The binder studied here covers a patch of a DUF6292 domain-containing protein from Pseudonocardiaceae, where the faces of several strands are bordered by loops rich in acidic residues.

The target sequence is: MTATVPTSEGTHLLTGALERYVRKVAEALGVPRDGASFEVTDTATAYIALGCRAVAHPDRDVMLVWSATQGWAVSIETDPAEPLIVLARLSGDIVQAPEAVAGFVTESMTRAGDRQPPAADARPMGWSDLAECMERYAPDDAAPSPGNSTANVGS

The starting design, a 79-residue minibinder, is: HIYLEEDPDRDRYYFRSDKGLYTLRLYHNPVFYAIIVKDENGKILYEKYFRREKYNLSEEEIKKIVKKVVERVIKKLNQ

Computed backbone of the complex, before any changes:
């Protein structure tokens, strides 16, 4: 059974897992710590400031955004009161391997034309399930570690 | 009709149209801002993310942006 309403424990688990997961994705993209962050409240989101620009939009800054309901999307940064412009959404699982996300970003940034983004088709996913998926790619440093964990402290 | 809730790190606004009650949440941290508008069923009607470093908005600027977003959503709902 998937829990769709956040609990205090589920929120804490997701907060830690998302922090570690976003860091791994940012590392795979070469984005420094101060270019990535996340927020877990009644929604769960993450943001990574991309340093390069899309071939199709050379005049605009680009960002990578994750949400618990829609997964990863590469978007054009527009003025604060203007609508979001999505270049591409990563299809498939809401949580994917950091290297797969990085490949998706590279492909999106080098594509000559825009894709029509799919309509939002979010399915509720329990925050414990999200955290579990993220742990697969970015394990908690409190878990048994064979001594090859390196940047699991600090945030 | 916009109502500000007490949350020093996150502003929450309510507004109404003839189609129901809506919430606008503004999140921010040292890296980014997020503006998310939901209907009463939790469906996201508007989402916006932008880099804090680039904009570094004052409270007054944020309120202006919130009002413009609300107007945009209400206009779209009336189409």

Nothing here is measured at the bench; every structure and every effect on binding is a computational prediction. Each round mutates the baseline, meaning the best design so far, and is compared with it.

## Round 1: Strand 2 and its loop

If the R25M/Y27E/V31T variant were built, would it outbind the baseline? Probably not; it is predicted to fall short.

Methionine at binder position 25 gives up a salt bridge to target D42 and rests against T43. E27 trades tyrosine's contacts with target E39, T41 and D42 for hydrogen bonds to T43 and T45, while T31 keeps only S37 from valine's wider footprint. Adding negative charge near an acidic loop may hurt, but the mutations cannot be judged separately.

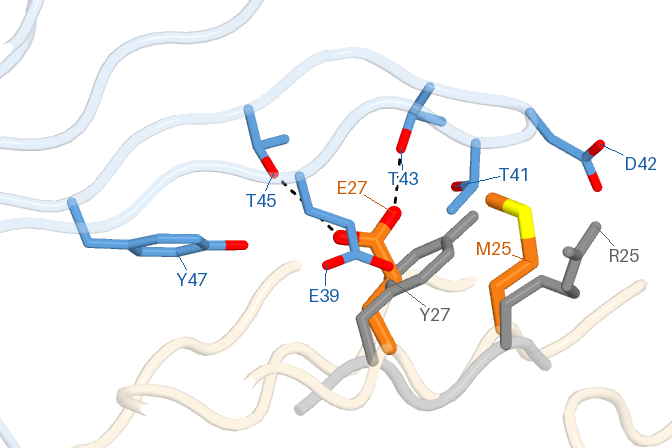
Binder Y27E and R25M near target E39, T41 and D42, with old side chains gray, new ones orange and target residues blue. Here and below, any dashes link polar atoms that lie close in one sampled model; only those that persist from model to model count as bonds in the text.

## Round 2: Positions 48 and 55

How does K48H/Y55W change affinity for the target? It probably raises it, and both mutations enter the baseline.

Like the lysine before it, H48 on binder strand 4 hydrogen-bonds to the backbone of the target's T78–E82 loop, but its ring also lies against T78 and L84. W55, in a binder loop, extends tyrosine's contact with target P80 to D79. Flat rings plausibly suit this proline-containing surface, though either mutation could be responsible.

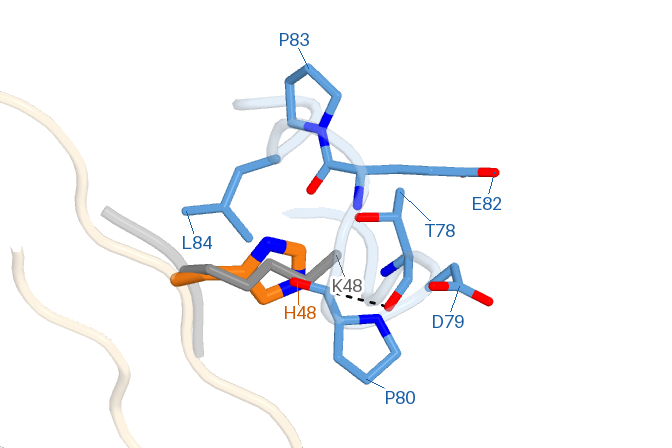
Binder K48H beside target T78, P80, E82 and L84.

## Round 3: Positions 32 and 51

After F32L/R51K, does predicted binding go down? Yes, steeply, and the binder can no longer be placed reliably.

In the baseline, F32 on strand 3 covers target S37, F38 and Y47, while R51 on strand 4 forms a salt bridge with target E77 and hydrogen-bonds to Y47 and nearby backbone. Leucine lacks the flat ring, and lysine keeps the charge without arginine's fan of hydrogen-bond donors. Either loss might matter.

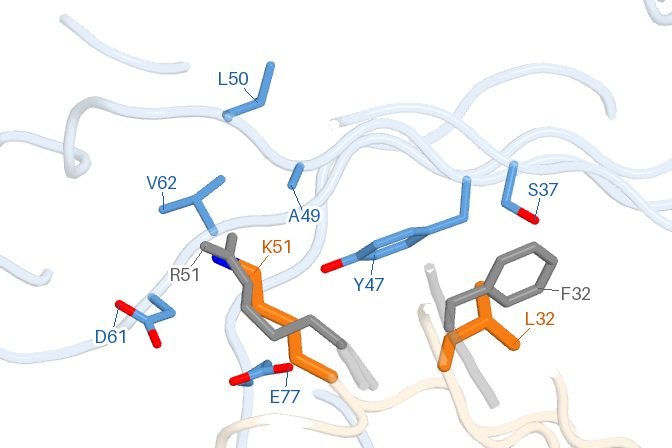
Binder R51K and F32L with target S37, Y47, D61 and E77.

## Round 4: Position 49

Which is expected to bind more tightly, Y49L or the baseline? The baseline, by a wide margin.

Binder Y49, on strand 4, lies across target T45, Y47, M63 and V65. Leucine reaches all but T45, and binder V31 and R51 also lose contacts. This largely nonpolar patch seems to need more than hydrophobicity, perhaps the breadth of a ring.

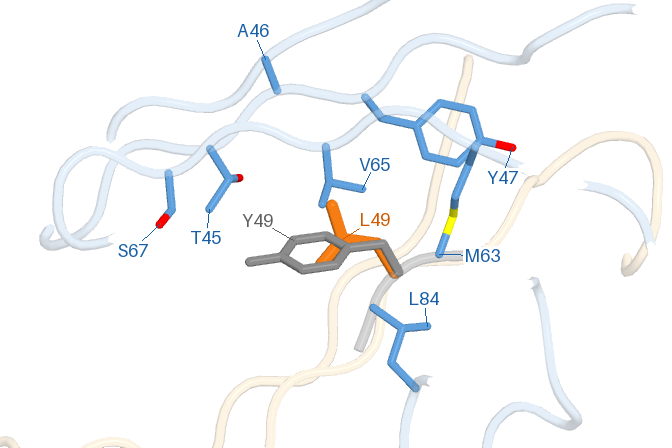
Binder Y49L over target T45, Y47, M63 and V65.

## Round 5: Position 50

Does F50A raise predicted binding? It does, and the baseline takes on A50.

The phenylalanine on binder strand 4 leans on target P80, whereas alanine touches E77. Binder K54 gains a salt bridge to E77, although H48 and R51 shed some contacts. A smaller side chain may let the target loop settle more comfortably against the strand.

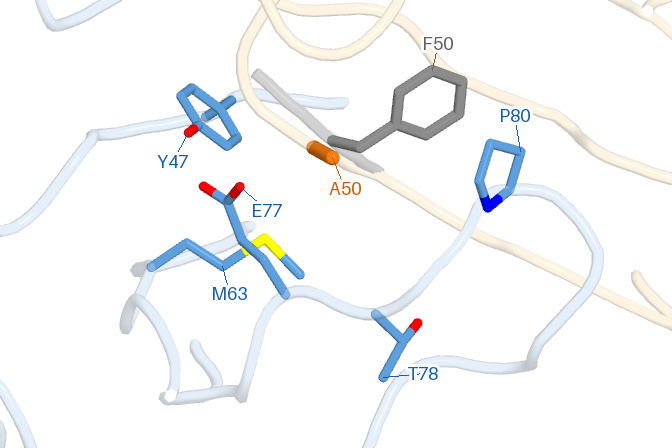
Binder F50A near target E77, T78 and P80.

## Round 6: Strand 4 and the helix

Does H48K/Y49F/R72L reduce the binder's predicted affinity? Yes, severely, leaving no dependable model of the complex.

The variant removes the histidine ring from the target's T78–E82 loop and the hydroxyl from binder position 49. It also replaces the helix arginine that hydrogen-bonds to the backbone of target A81 and touches P83. This round cannot apportion the damage.

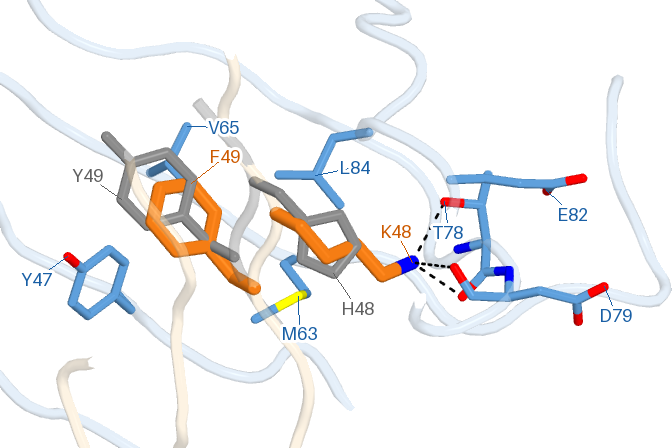
Binder H48K and Y49F with target M63, V65, T78 and E82.

## Round 7: Positions 46, 51 and 72

Would Y46I/R51W/R72L beat the baseline at binding? Probably not; it is predicted to be far weaker, with no trustworthy placement.

Binder Y46, on strand 4, and R72 both hydrogen-bond to the backbone of the target's P80–E82 stretch, and R51 pairs with target E77. Isoleucine and leucine side chains cannot make such bonds, and tryptophan has no charge. The combined loss of polar anchors is a plausible cause.

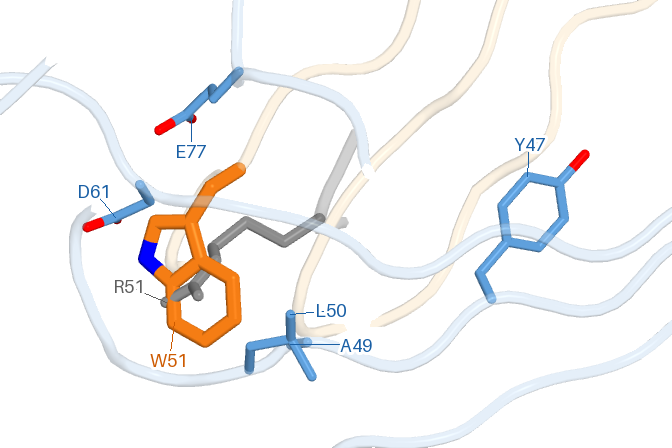
Binder R51W near target Y47, D61 and E77.

## Round 8: Positions 33 and 48

What does Y33F/H48K do to affinity? It probably lowers it a great deal, and the binding arrangement becomes uncertain.

Binder Y33, on strand 3, only grazes target T78 and P80, whereas H48 both nestles against that loop and hydrogen-bonds to it. Suspicion falls on the lysine, but the missing tyrosine hydroxyl is not cleared.

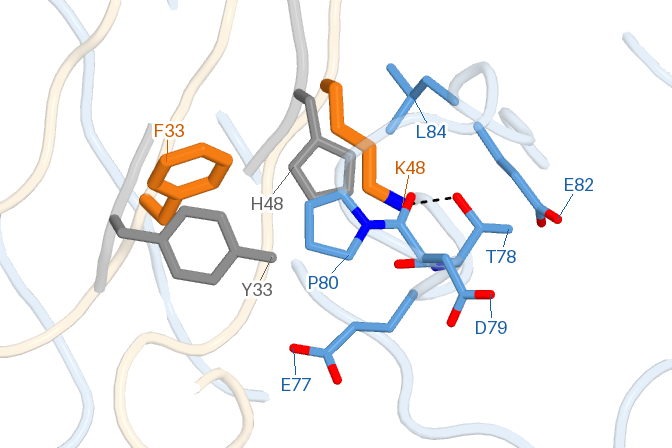
Binder H48K and Y33F beside target T78, D79, P80 and E82.

## Round 9: Position 48

With H48K alone, does binding go down? Yes, the predicted drop is large.

Lysine still hydrogen-bonds to target T78 and D79, but loses histidine's bond to the E82 backbone and its close fit against D79. Even beside acidic residues, a compact ring apparently serves better than a flexible positive chain. This mutation could by itself account for rounds 6 and 8, and it suggests that histidine contributed in round 2.

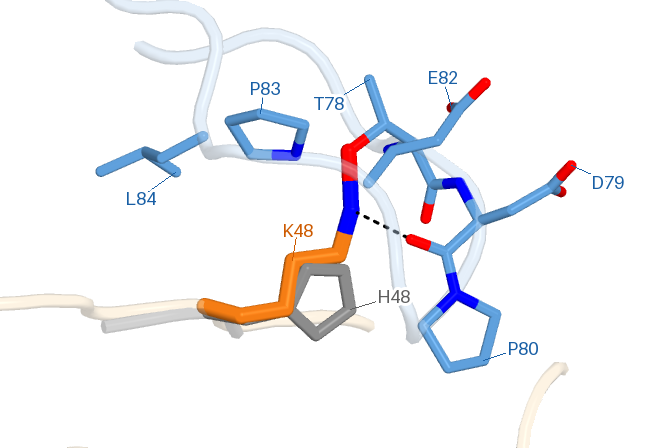
Binder H48K against target T78, D79, P80 and E82.

## Round 10: Positions 33 and 49

Between Y33L/Y49R and the baseline, which should bind more tightly? The baseline is predicted to, by far; the variant finds no convincing position on the target.

Binder Y49 sits on target T45, M63, V65 and L84, a surface with no charged partner for arginine. That mismatch is the likelier culprit, although replacing the lightly touching Y33 could also disturb the binder's own sheet.

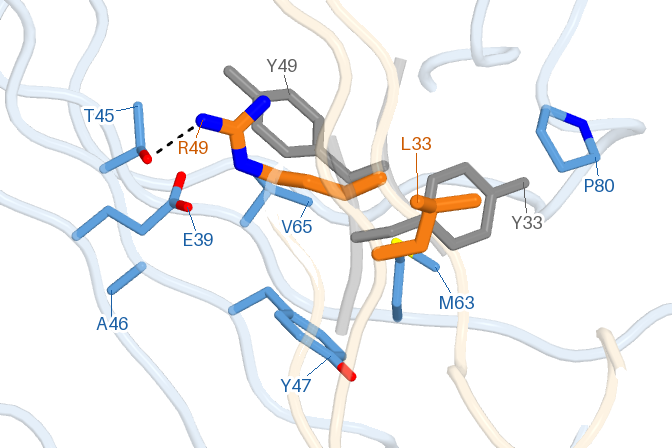
Binder Y49R and Y33L with target T45, M63, V65 and P80.

## Round 11: Positions 36, 47 and 51

Does I36N/E47S/R51W raise predicted binding? It doesn't; it lowers it sharply, and the modelled complex is unreliable.

Binder I36, on strand 3, touches target T43, and E47 on strand 4 merely brushes Q70 and L84. R51 has more to lose, namely its salt bridge to target E77. Every replacement of this arginine has accompanied a collapse, though always alongside other mutations.

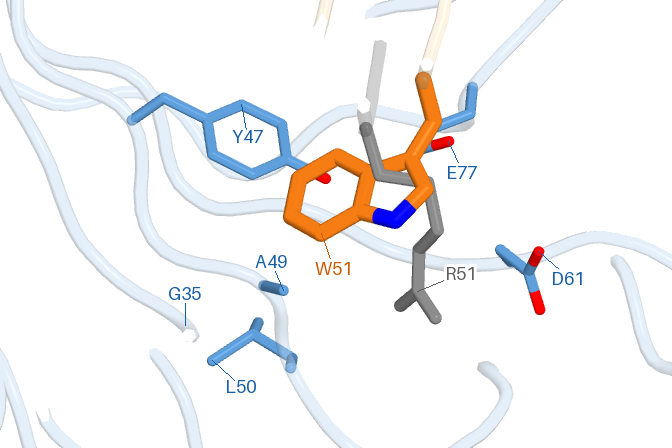
Binder R51W, with the variant laid onto the earlier design's pose, near target Y47, D61 and E77.

## Round 12: Positions 31 and 38

Does V31K/K38Y reduce affinity? Yes, the prediction is a large reduction.

Valine in the binder loop fits against target G35, A36, S37 and Y47; lysine leaves them and touches only D34. On strand 3, Y38 keeps a hydrogen bond to target D42 but cannot form lysine's salt bridge. Vacating the valine's niche may be costly, though this pair does not prove it.

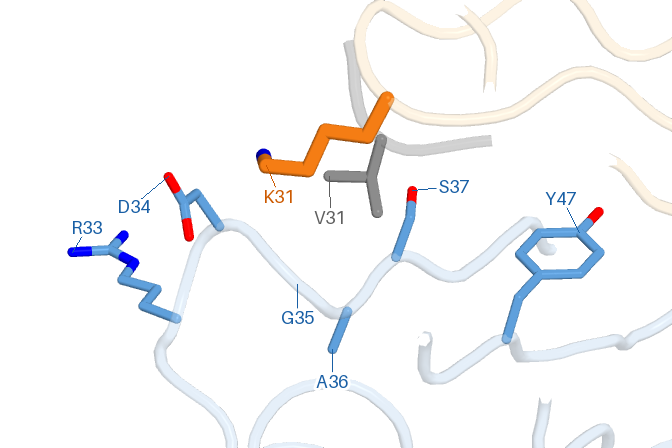
Binder V31K near target D34, G35, A36, S37 and Y47.

## Round 13: Positions 32, 33 and 49

Would F32R/Y33H/Y49W improve on the baseline's binding? Probably not; it is expected to fall far short.

Binder R32 gives up target S37 and F38 for a salt bridge to E39 and a hydrogen bond to T45. H33 makes no lasting contact, while W49 adds target A46 and Y47 to tyrosine's footprint. Elsewhere, binder K38 loses target D42. The new contacts do not explain so large a decline, though bulkier residues might shift the sheet.

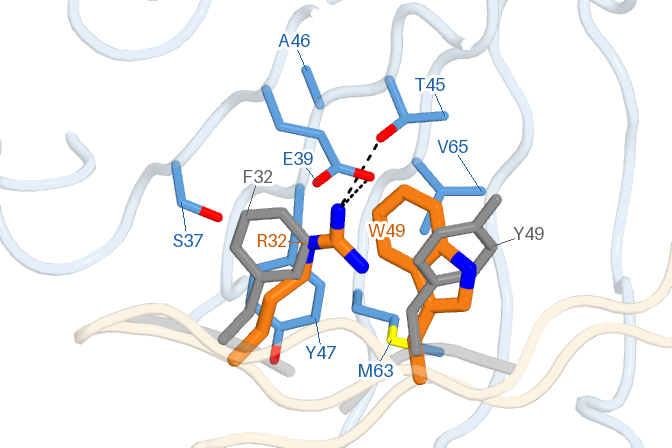
Binder Y49W and F32R with target S37, E39, T45, Y47 and M63.

## Round 14: Position 38

How does K38A affect affinity? It probably leaves it about unchanged, so the baseline keeps K38.

Alanine abandons the binder lysine's salt bridge and backbone hydrogen bond to target D42, along with its contact with T43. Such charge pairs can be worth little when water competes for them. This points toward V31K in round 12, although tyrosine at 38 could bring problems of its own.

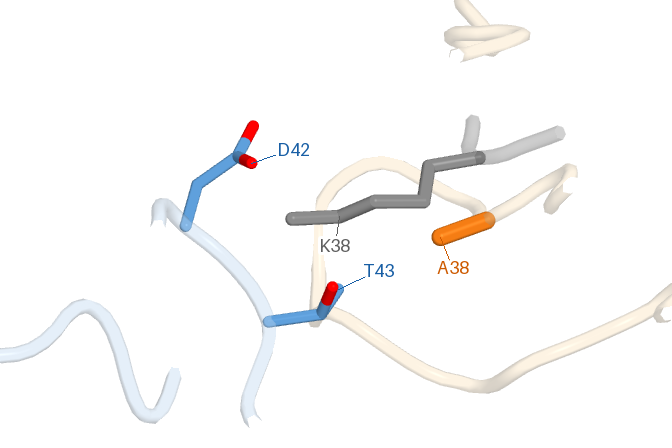
Binder K38A beside target D42 and T43.

## Round 15: Position 46

After Y46R, does predicted binding fall? No, it stays roughly level, and Y46 remains.

The binder's tyrosine hydrogen-bonds to the backbone of target P80 and E82 and touches P83. Arginine loses the P83 contact but bonds to the backbone of A81 and E82. One long hydrogen-bond donor can apparently stand in for another here.

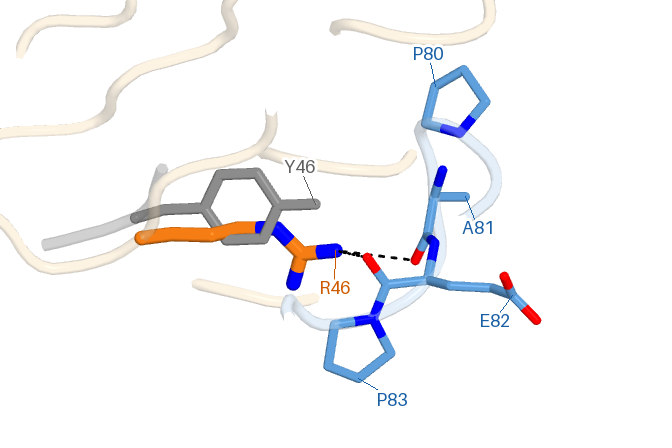
Binder Y46R beside target P80, A81, E82 and P83.

## Round 16: Position 72

Which binds more tightly in the prediction, R72E or the baseline? The baseline does.

From the binder helix, arginine hydrogen-bonds to the backbone of target A81 and rests on P83. Glutamate holds neither contact. It is shorter, cannot donate to a backbone carbonyl, and may be repelled by the acidic loop.

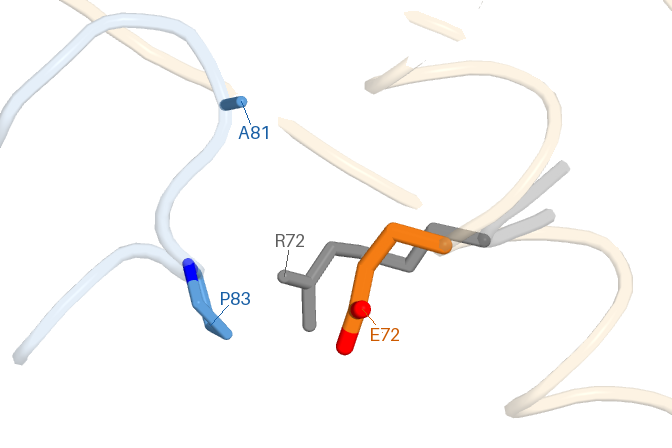
Binder R72E near target A81 and P83.

## Round 17: Alanine 50

Is A50M expected to raise binding? It isn't; predicted binding weakens.

Methionine leaves target E77 for P80, just where phenylalanine sat, and binder K54 loses its salt bridge to E77. Both larger residues trail alanine, which supports the inference that this position needs to stay small.

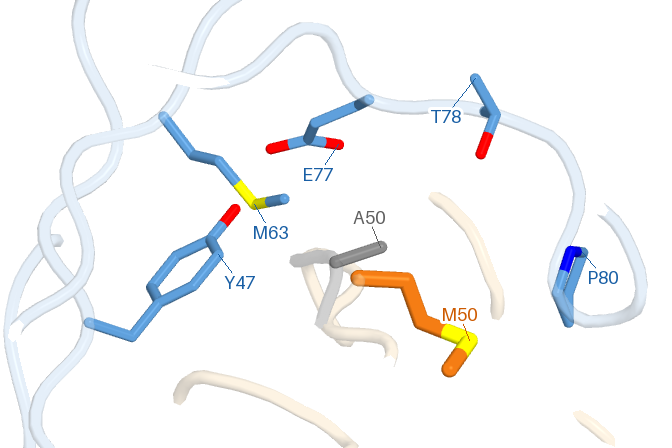
Binder A50M near target E77, T78 and P80.

## Round 18: Positions 36, 49 and 65

Does I36T/Y49F/I65V reduce the binder's affinity? No, it is predicted to raise it, and all three mutations are kept.

Binder T36 lets go of target T43. F49 retains T45, M63 and V65 but not L84, which binder H48 now touches. On the helix, V65 contacts target A81 as well as P80, and binder K54 gains a salt bridge to target D79. No single mutation earns the credit, but tyrosine's hydroxyl at 49 appears dispensable in this setting.

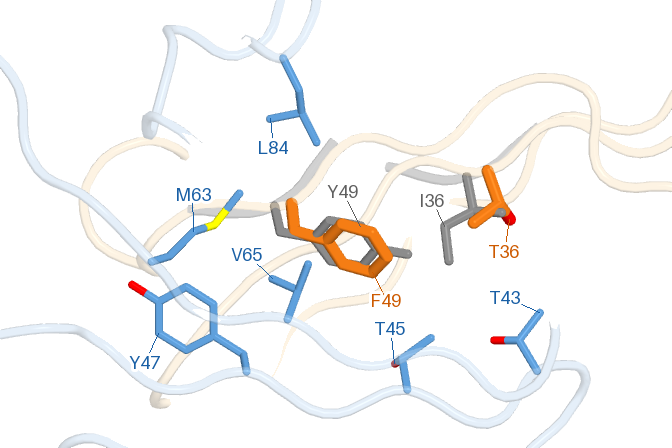
Binder Y49F and I36T with target T43, T45, M63 and V65.

## What the target asks of a binder

The best design carries I36T/K48H/Y49F/F50A/Y55W/I65V. It is predicted to bind far better than the start, with a confidently modelled interface.

Its sequence is: HIYLEEDPDRDRYYFRSDKGLYTLRLYHNPVFYAITVKDENGKILYEHFARREKWNLSEEEIKKVVKKVVERVIKKLNQ

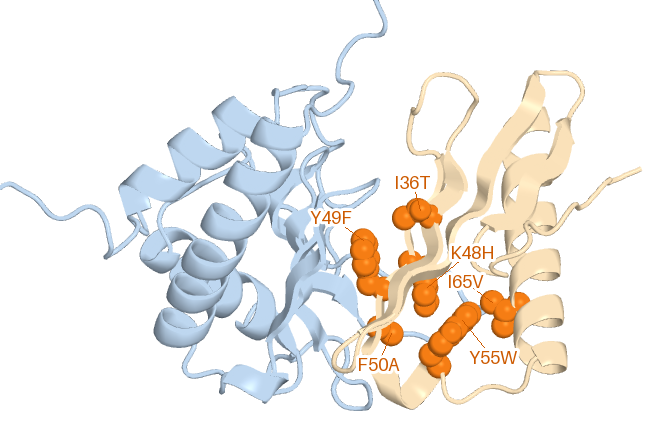
The whole final complex, with the target pale blue, the binder pale orange and side chains that differ from the start as orange spheres.

The predictions favor an interface centered on binder strand 4: histidine at 48 against the target's T78–E82 loop, a six-membered aromatic ring at 49 over T45, M63 and V65, and a small residue at 50. Arginine at 72 is favored for reaching the backbone of target A81.

On evidence from combined mutations only, they also favor arginine at 51 for target D61 and E77, and compact V31 with aromatic F32 over target S37 and Y47. Binder W55 and V65 fit around target P80, though their separate worth is unknown. Position 38 tolerates alanine, and 46 accepts either tyrosine or arginine.

The substitutions to avoid are lysine at 48, leucine at 49, bulk at 50 and glutamate at 72, with arginine and tryptophan at 49 also suspect. Acidic as this surface is, the predictions reward shape and well-placed hydrogen bonds more consistently than added positive charge.